An aspartate on a loop marks this site on N-acetylmuramoyl-L-alanine amidase, setting a negative charge beside a short strand and a helix. The binder is a nanobody, numbered sequentially along its chain, as is the target.

Target: MRNINEIIIHCSATREGQDISVDTIREWHVDGRGWSDIGYHFYIELDGSIKKGRDIDKTGAHCKGHNRNSVGICYCGGVESDGKTPKDTRTPIQKESLIHVLKTLKAMYPEAIIYSHNEFANKACPSFDATGEYKNL

Starting nanobody: QVQLVESGGGLVRTGGSLRLSCAASGSIFPKFLMKWYRQAPGLQREWIATISSLGHIIYASSVEGRFTGSRENEETVYLYLNNLEPEDTAVYYCEVNLLITIETYWGQGTQVTVSS

In silico complex, binder last:
């Protein structure tokens, strides 16, 4: 069982309203990038469905330098309909789903800190301030 | 572990209305998302609506404006079918996702038949 001290929030960087399934993400990572599995541990689909990605006991592939001791959670969305401009596109149900997953993970890993991906990478992901939003969770 | 029971189906004329209900029982874990699907003869199963534990609802475009979902509590949801057309004839299914395990459970469905 891995020691988990970080929970890192991502977006798929896909257009607002575009329904990208966990299977599509897995295909992009496995077939498109040649990875062994989807890089995230959990994926929140557009309708709020919480899907398992990579096994939580396996090291993810979602944040360089931070994969060994973290859980990666990705929500579907994160850009405007133009496909370029970062935006917090989370639906009300996706926001509720993120809270539920995070509360579950905090119960399992009470010392883990929740971070936005862009705390560790030069990018807009997850297109909202997850570090700030979840600091008291 | 979890048992889902759909009810409220039946035969109705075009333009009519029905209320479907789904009750999920069992398991000590909270029921999180409850969803409605339907399957017409010879077609693939179609997602209709997702209803969160807080009552947030998202609909498939094919039924938006005609169907209304609601959630009475953690274990019970409704689907109000209005302005029914023959194309709405299907078995309607309920699905539940448990909060902590992310396990998914299905009911046996309730038949809706819309006559001309």
């Amino acid at each position: 069982m891995r020691n988990i001290n970080e929970i890192i929030i991502h977006c798929s960087a896909t257009r607002e309203g575009q329904d990208i399934s966990v299977d599509t993400i897995r295909e992009w990572h496995v077939d498109g990038r040649g990875w062994s599995d989807i890089g995230y541990h959990f994926y929140i689909e557009l309708d709020g469905s919480i899907k398992k990605g990579r096994d939580i006991d396996k090291t993810g592939a979602h944040c360089k330098g931070h994969n060994r001791n973290s859980v990666g959670i990705c929500y579907c969305g994160g850009v405007e309909s133009d496909g370029k401009t970062p935006k917090d596109t989370r639906t009300p149900i996706q926001k509720e789903s993120l809270i539920h997953v995070l509360k579950t993970l905090k119960a399992m890993y009470p010392e883990a800190i929740i971070y936005s991906h862009n705390e560790f990478a030069n990018k807009a992901c997850p297109s909202f301030d997850a570090t700030g939003e979840y600091k008291n969770l | 572990q979890v048992q889902l029971v759909e009810s409220g189906g039946g035969l109705v004329r075009t333009g009519g209305s029905l209320r479907l209900s789904c009750a999920a029982s069992g398991s000590i874990f909270p029921k999180f998302l409850m969803k409605w699907y339907r399957q017409a003869p010879g077609l693939q199963r179609e997602w209709i609506a997702t209803i969160s534990s807080l009552g947030h609802i998202i609909y498939a475009s094919s039924v938006e404006g005609r169907f209304t979902g609601s959630r009475e509590n953690e274990e019970t949801v409704y689907l109000y079918l209005n302005n029914l057309e023959p194309e709405d004839t299907a078995v309607y299914y309920c699905e539940v996702n448990l909060l902590i395990t992310i396990e998914t459970y299905w009911g046996q469905g309730t038949q809706v038949t819309v006559s001309s």

All structures and binding outcomes here are predictions from modeled interfaces, not measurements. Each variant changes the nanobody and is compared with the parent sequence, the best design so far.

## Variant 1

What does K31E+I100D do?

Prediction: A large loss of affinity. K31 in CDR1 has no steady contact, and I100 in CDR3 only grazes target T104. The variant cannot be placed reliably. Its added negative charge may suit a site bearing D47 and E96 poorly.

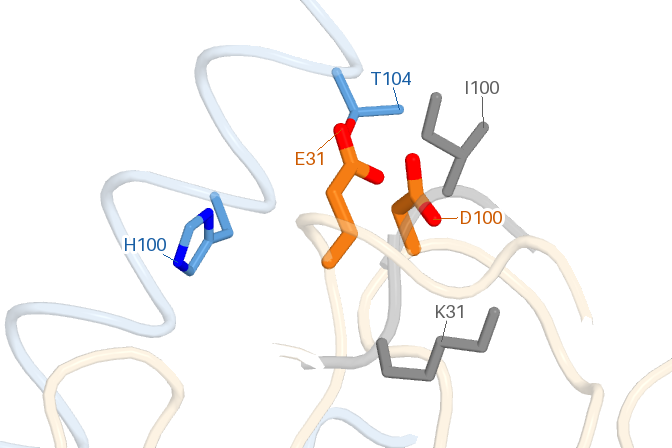
K31E+I100D on the parent's pose near target H100 and T104, with old side chains gray, new ones orange and target residues blue. Only one of the repeated predictions is pictured each time, with dashes for its possible hydrogen bonds; the text follows the consensus of the predictions, so the two can differ.

## Variant 2

How does I28L+I102L fare?

Prediction: The pair is expected to enhance affinity. Position 28 in CDR1 makes no steady contact either way. In CDR3, L102 keeps isoleucine's contacts with target F42 and I50 and adds K52, perhaps because leucine branches farther from the backbone. Binder L33 and T50 also settle against target S49 and D47, respectively. Both changes enter the parent sequence.

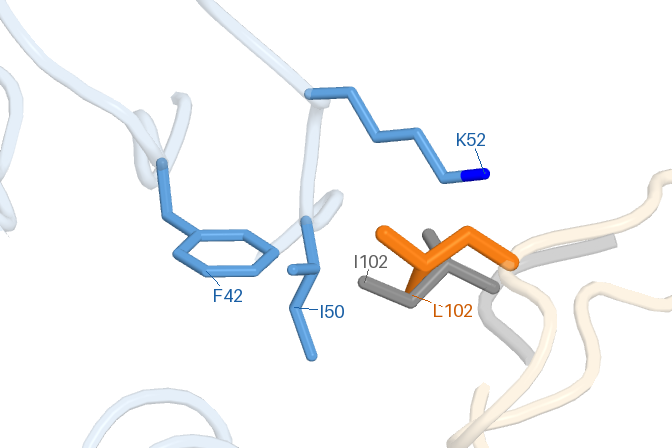
I102L with target F42, I50 and K52.

## Variant 3

What follows from K31E+N97Q?

Prediction: The complex is strongly destabilized. N97 in CDR3 only brushes target I50, and no dependable pose shows what the longer glutamine does. K31E is common to both losses so far, though contacts do not explain why.

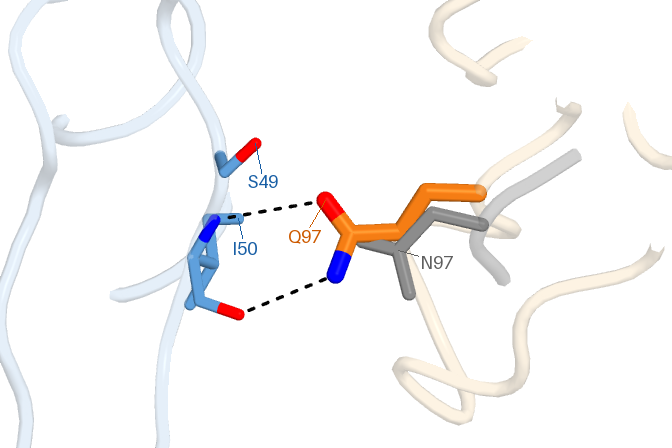
N97Q beside target S49 and I50.

## Variant 4

What about L99Y+L102T in CDR3?

Prediction: Predicted affinity is much lower. Y99 keeps leucine's contact with target H100 and adds a hydrogen bond. The small, polar T102, however, loses target F42 and only skims I50 and K52, while binder T50 loses its packing against D47. Lost hydrophobic coverage may outweigh the new bond.

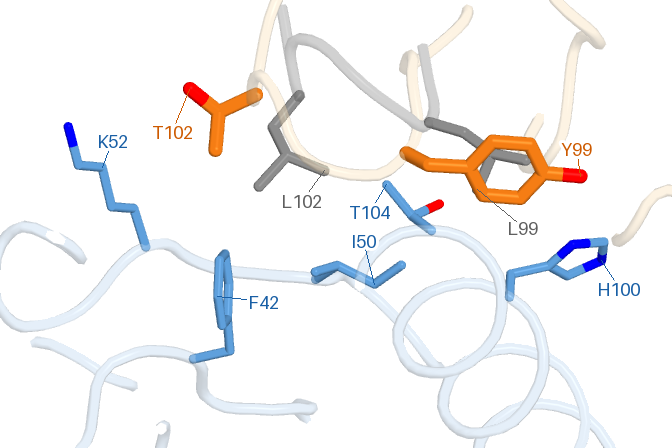
L99Y+L102T with target F42, I50, K52 and H100.

## Variant 5

How does I100L+L102V compare?

Prediction: A large predicted loss. L100 rests more fully against target T104, but the shorter V102 gives up I50 while keeping F42 and K52. Binder T50 again loses packing against D47. Reach at position 102 seems to matter, as well as hydrophobicity.

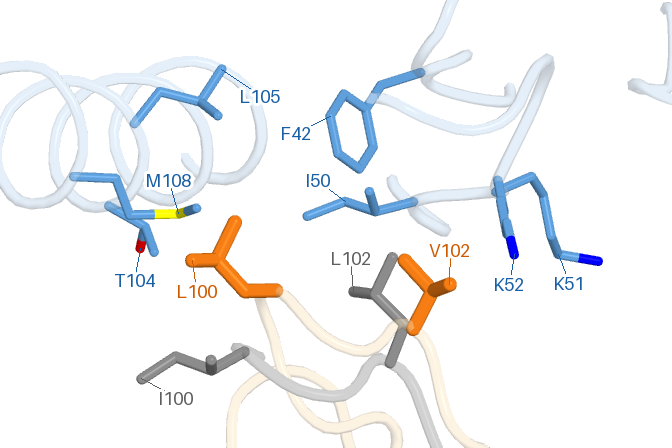
I100L+L102V near target F42, I50, K52 and T104.

## Variant 6

What happens with K35S+L54I?

Prediction: The pair is very harmful, leaving the binding mode uncertain. In the parent, binder K35 forms a salt bridge with target D47 and a hydrogen bond to S49. Serine lacks both the charge and the length for that job. Isoleucine could also disturb CDR2, where L54 lies against target E96 and makes a backbone hydrogen bond with it.

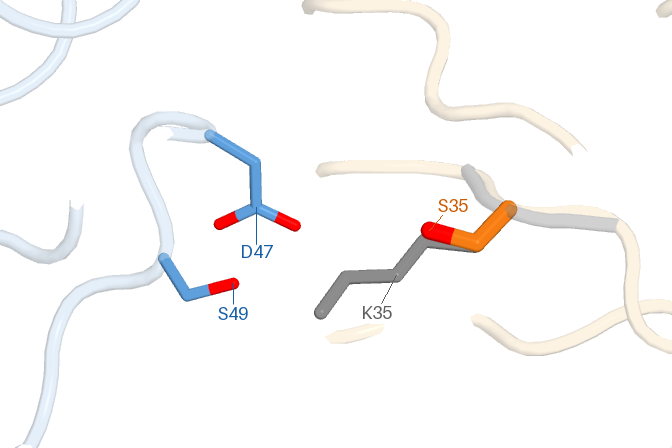
K35S on the parent's pose, with target D47 and S49.

## Variant 7

What is the effect of S53L+L99M?

Prediction: It is expected to reduce affinity. S53 in CDR2 lightly touches target E96 and H100, whereas L53 makes a backbone hydrogen bond with E96. M99 meets target H100 as leucine did. These contacts leave the loss unexplained.

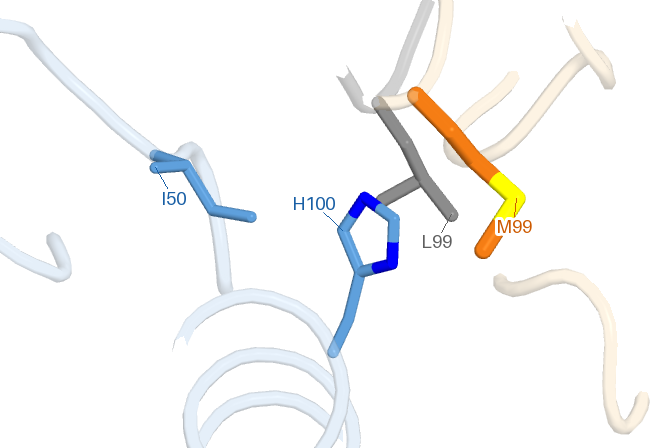
L99M near target I50 and H100.

## Variant 8

Where does S52A+L102I lead?

Prediction: To a steep drop in affinity, with no trustworthy pose. Alanine removes the hydroxyl of CDR2's S52, which hydrogen-bonds to target E96 and sits against I93. The starting design docked with I102, so the missing hydroxyl is the likelier problem.

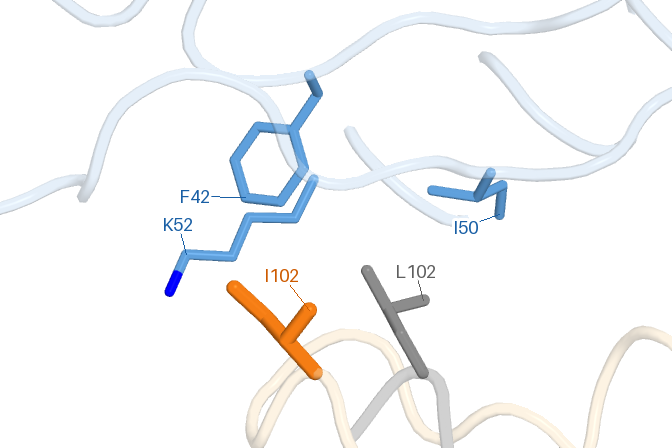
L102I with target F42, I50 and K52.

## Variant 9

How does the complex respond to F32Y+L99I?

Prediction: It is greatly destabilized, and its geometry is unresolved. F32 in CDR1 nestles among target I50, E96, S97 and H100, where an added hydroxyl may not fit. Isoleucine's earlier branch could also upset the contact between binder L99 and target H100.

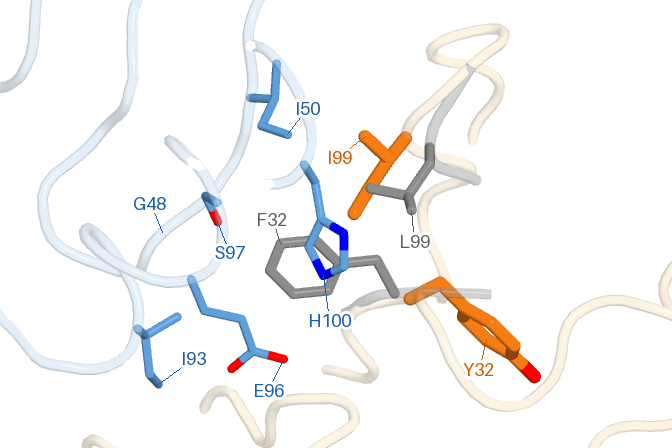
F32Y+L99I among target I50, E96, S97 and H100.

## Variant 10

What does I58R+L99Y bring?

Prediction: A predicted loss. I58, at the edge of CDR2, touches target D47 and I93. Arginine trades I93 for L46 and forms no salt bridge with D47, so its charge may go unrewarded. Y99 touches target H100 without a hydrogen bond this time, and binder L33 loses S49.

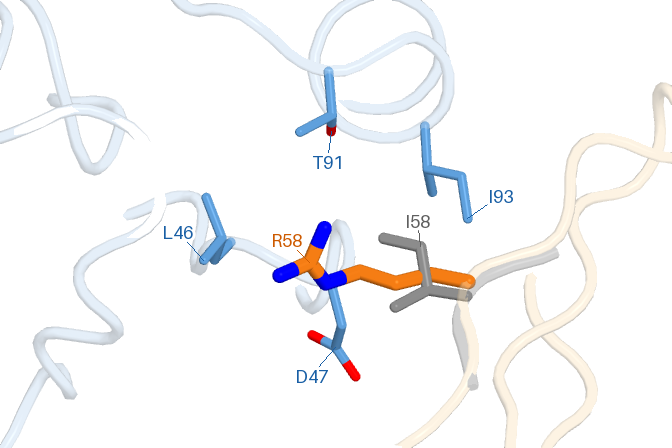
I58R near target L46, D47 and I93.

## Variant 11

How does L33N+S52H perform?

Prediction: Affinity is far lower, and no pose is convincing. Asparagine puts a polar group where CDR1's L33 covers target G48 and S49. Histidine may crowd the space binder S52 occupies by target I93 and E96.

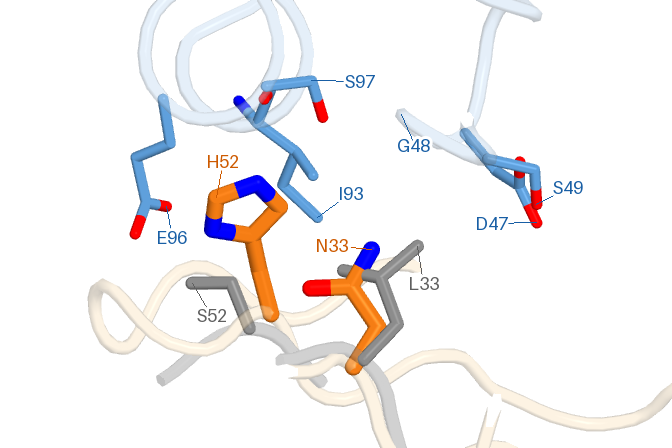
L33N+S52H on the parent's pose, near target G48, S49, I93 and E96.

## Variant 12

What comes of K35R+L99R?

Prediction: A major loss, without a settled binding mode. R35 keeps the positive charge, but its broad tip may not reproduce lysine's bonds to target D47 and S49. R99 puts a charge where leucine lay against target H100. Either could be responsible.

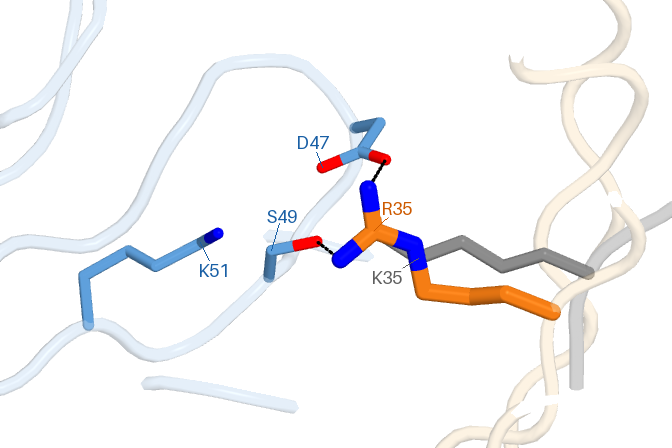
K35R beside target D47, S49 and K51.

## Variant 13

What about T50H+S53H in CDR2?

Prediction: It is expected to reduce affinity sharply. Binder T50 both touches and hydrogen-bonds to target D47, while S53 sits at the fringe of E96 and H100. Rings may be too bulky here, though the model is too uncertain to show it.

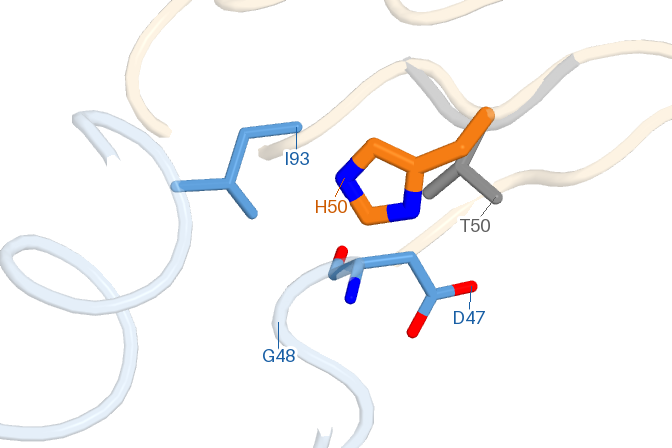
T50H on the parent's pose, near target D47, G48 and I93.

## Variant 14

How does L33E+I100R fare?

Prediction: The pair is highly harmful and cannot be docked reliably. Glutamate replaces the leucine covering target G48 and S49, plausibly bringing like charge too near D47. Arginine replaces an isoleucine only marginally in contact with target T104.

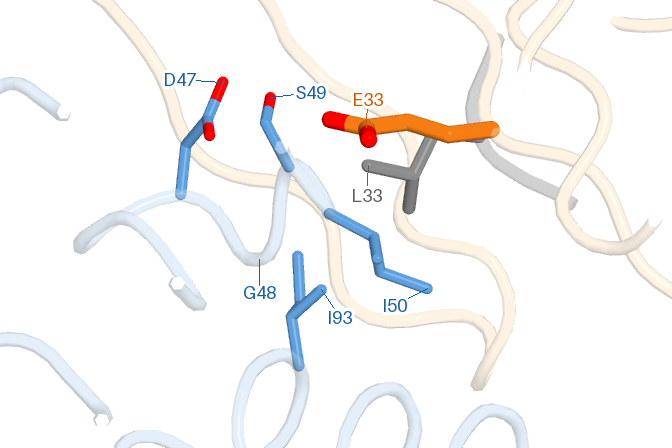
L33E on the parent's pose, near target D47, G48 and S49.

## Variant 15

What does F32Q+L33E do in CDR1?

Prediction: It strongly destabilizes the complex, leaving no credible pose. The ring between target I50 and the helix and the leucine over G48 and S49 both give way to polar groups, which are probably costly to bury.

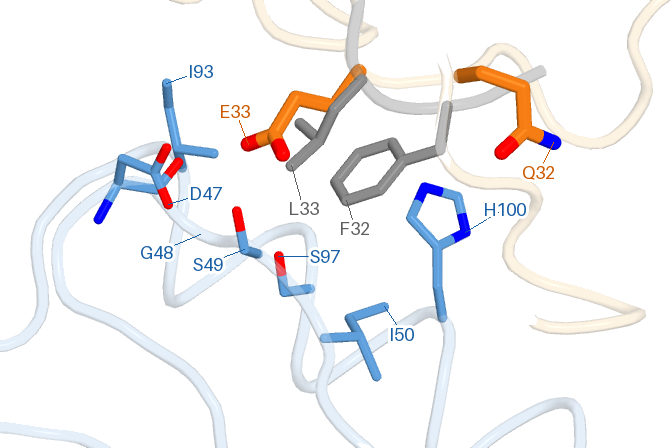
F32Q+L33E on the parent's pose, near target G48, S49, I50 and H100.

## Variant 16

What follows from I58V+N97Q?

Prediction: A large predicted gain. Q97, a carbon longer than asparagine, turns a glancing contact with target I50 into close packing and a hydrogen bond to its backbone. The smaller V58 releases target I93 but keeps D47, which the binder's framework W47 now touches too. Neither change can be credited alone, but the result points to K31E as the trouble in variant 3. Both join the parent sequence.

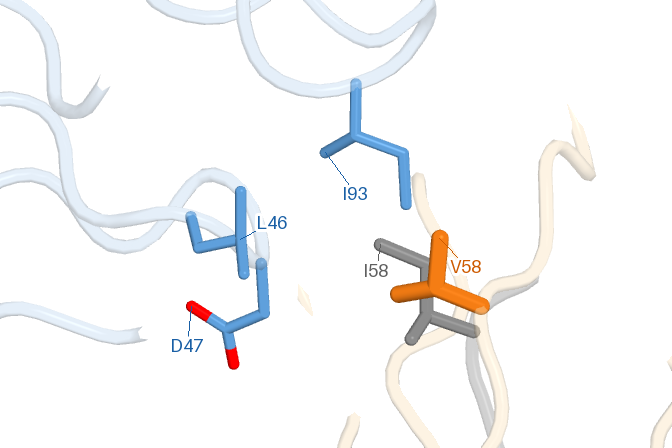
I58V with target L46, D47 and I93.

## Variant 17

How does K35S+L102V compare?

Prediction: Predicted affinity is much lower, and the pose is unreliable. Serine cannot keep binder K35's salt bridge to target D47, and valine shortens the side chain covering F42, I50 and K52. L102V still gave a pose in variant 5, which casts more suspicion on K35S.

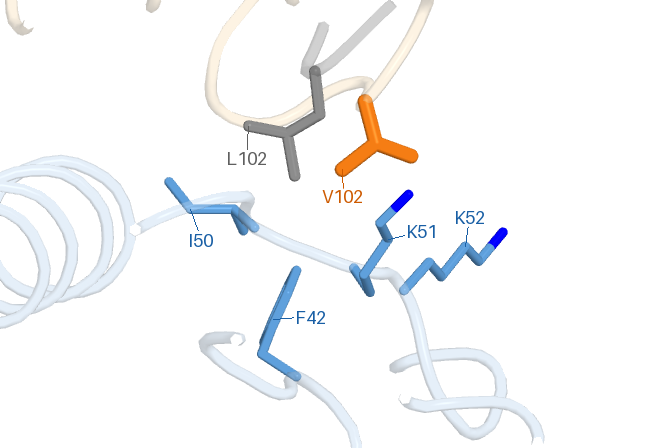
L102V near target F42, I50 and K52.

## What this target wants

The best design is variant 16, carrying I28L+I58V+N97Q+I102L, with predicted affinity far above the start and a confidently modeled interface.

Final nanobody: QVQLVESGGGLVRTGGSLRLSCAASGSLFPKFLMKWYRQAPGLQREWIATISSLGHIVYASSVEGRFTGSRENEETVYLYLNNLEPEDTAVYYCEVQLLITLETYWGQGTQVTVSS

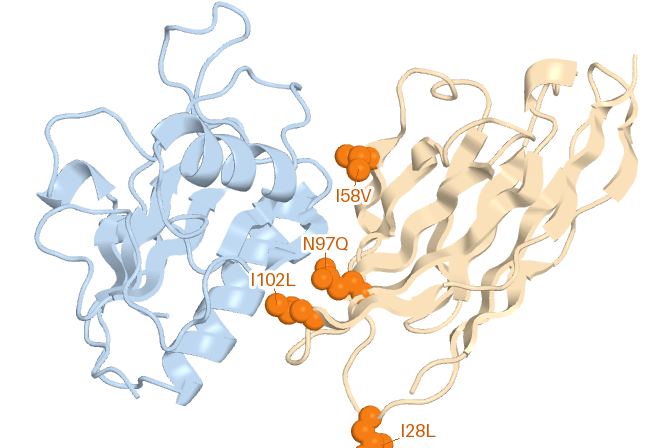
The final complex, with the target pale blue, the binder pale orange and changed side chains as orange spheres.

Since changes came in pairs, preferences at single positions are inferences. Around target D47, the predictions favor lysine at binder position 35 for the salt bridge, threonine at 50 for a hydrogen bond, and V58 and W47 alongside. Target E96 is served by hydrogen bonds from binder S52 and H56, which also rest against I93, with L54 beside it.

Around the target's strands and H100, the predictions favor nonpolar cover: F32 between I50 and the helix, L33 over G48 and S49, L99 against H100, and L102 across F42, I50 and K52. Glutamine at binder position 97 adds a bond to the backbone of target I50.

The predictions argue against acidic residues at binder positions 31 and 33, polar replacements for F32 or L33, bulky rings at 50 or 52, shorter side chains at 102, and giving up K35 or the S52 hydroxyl.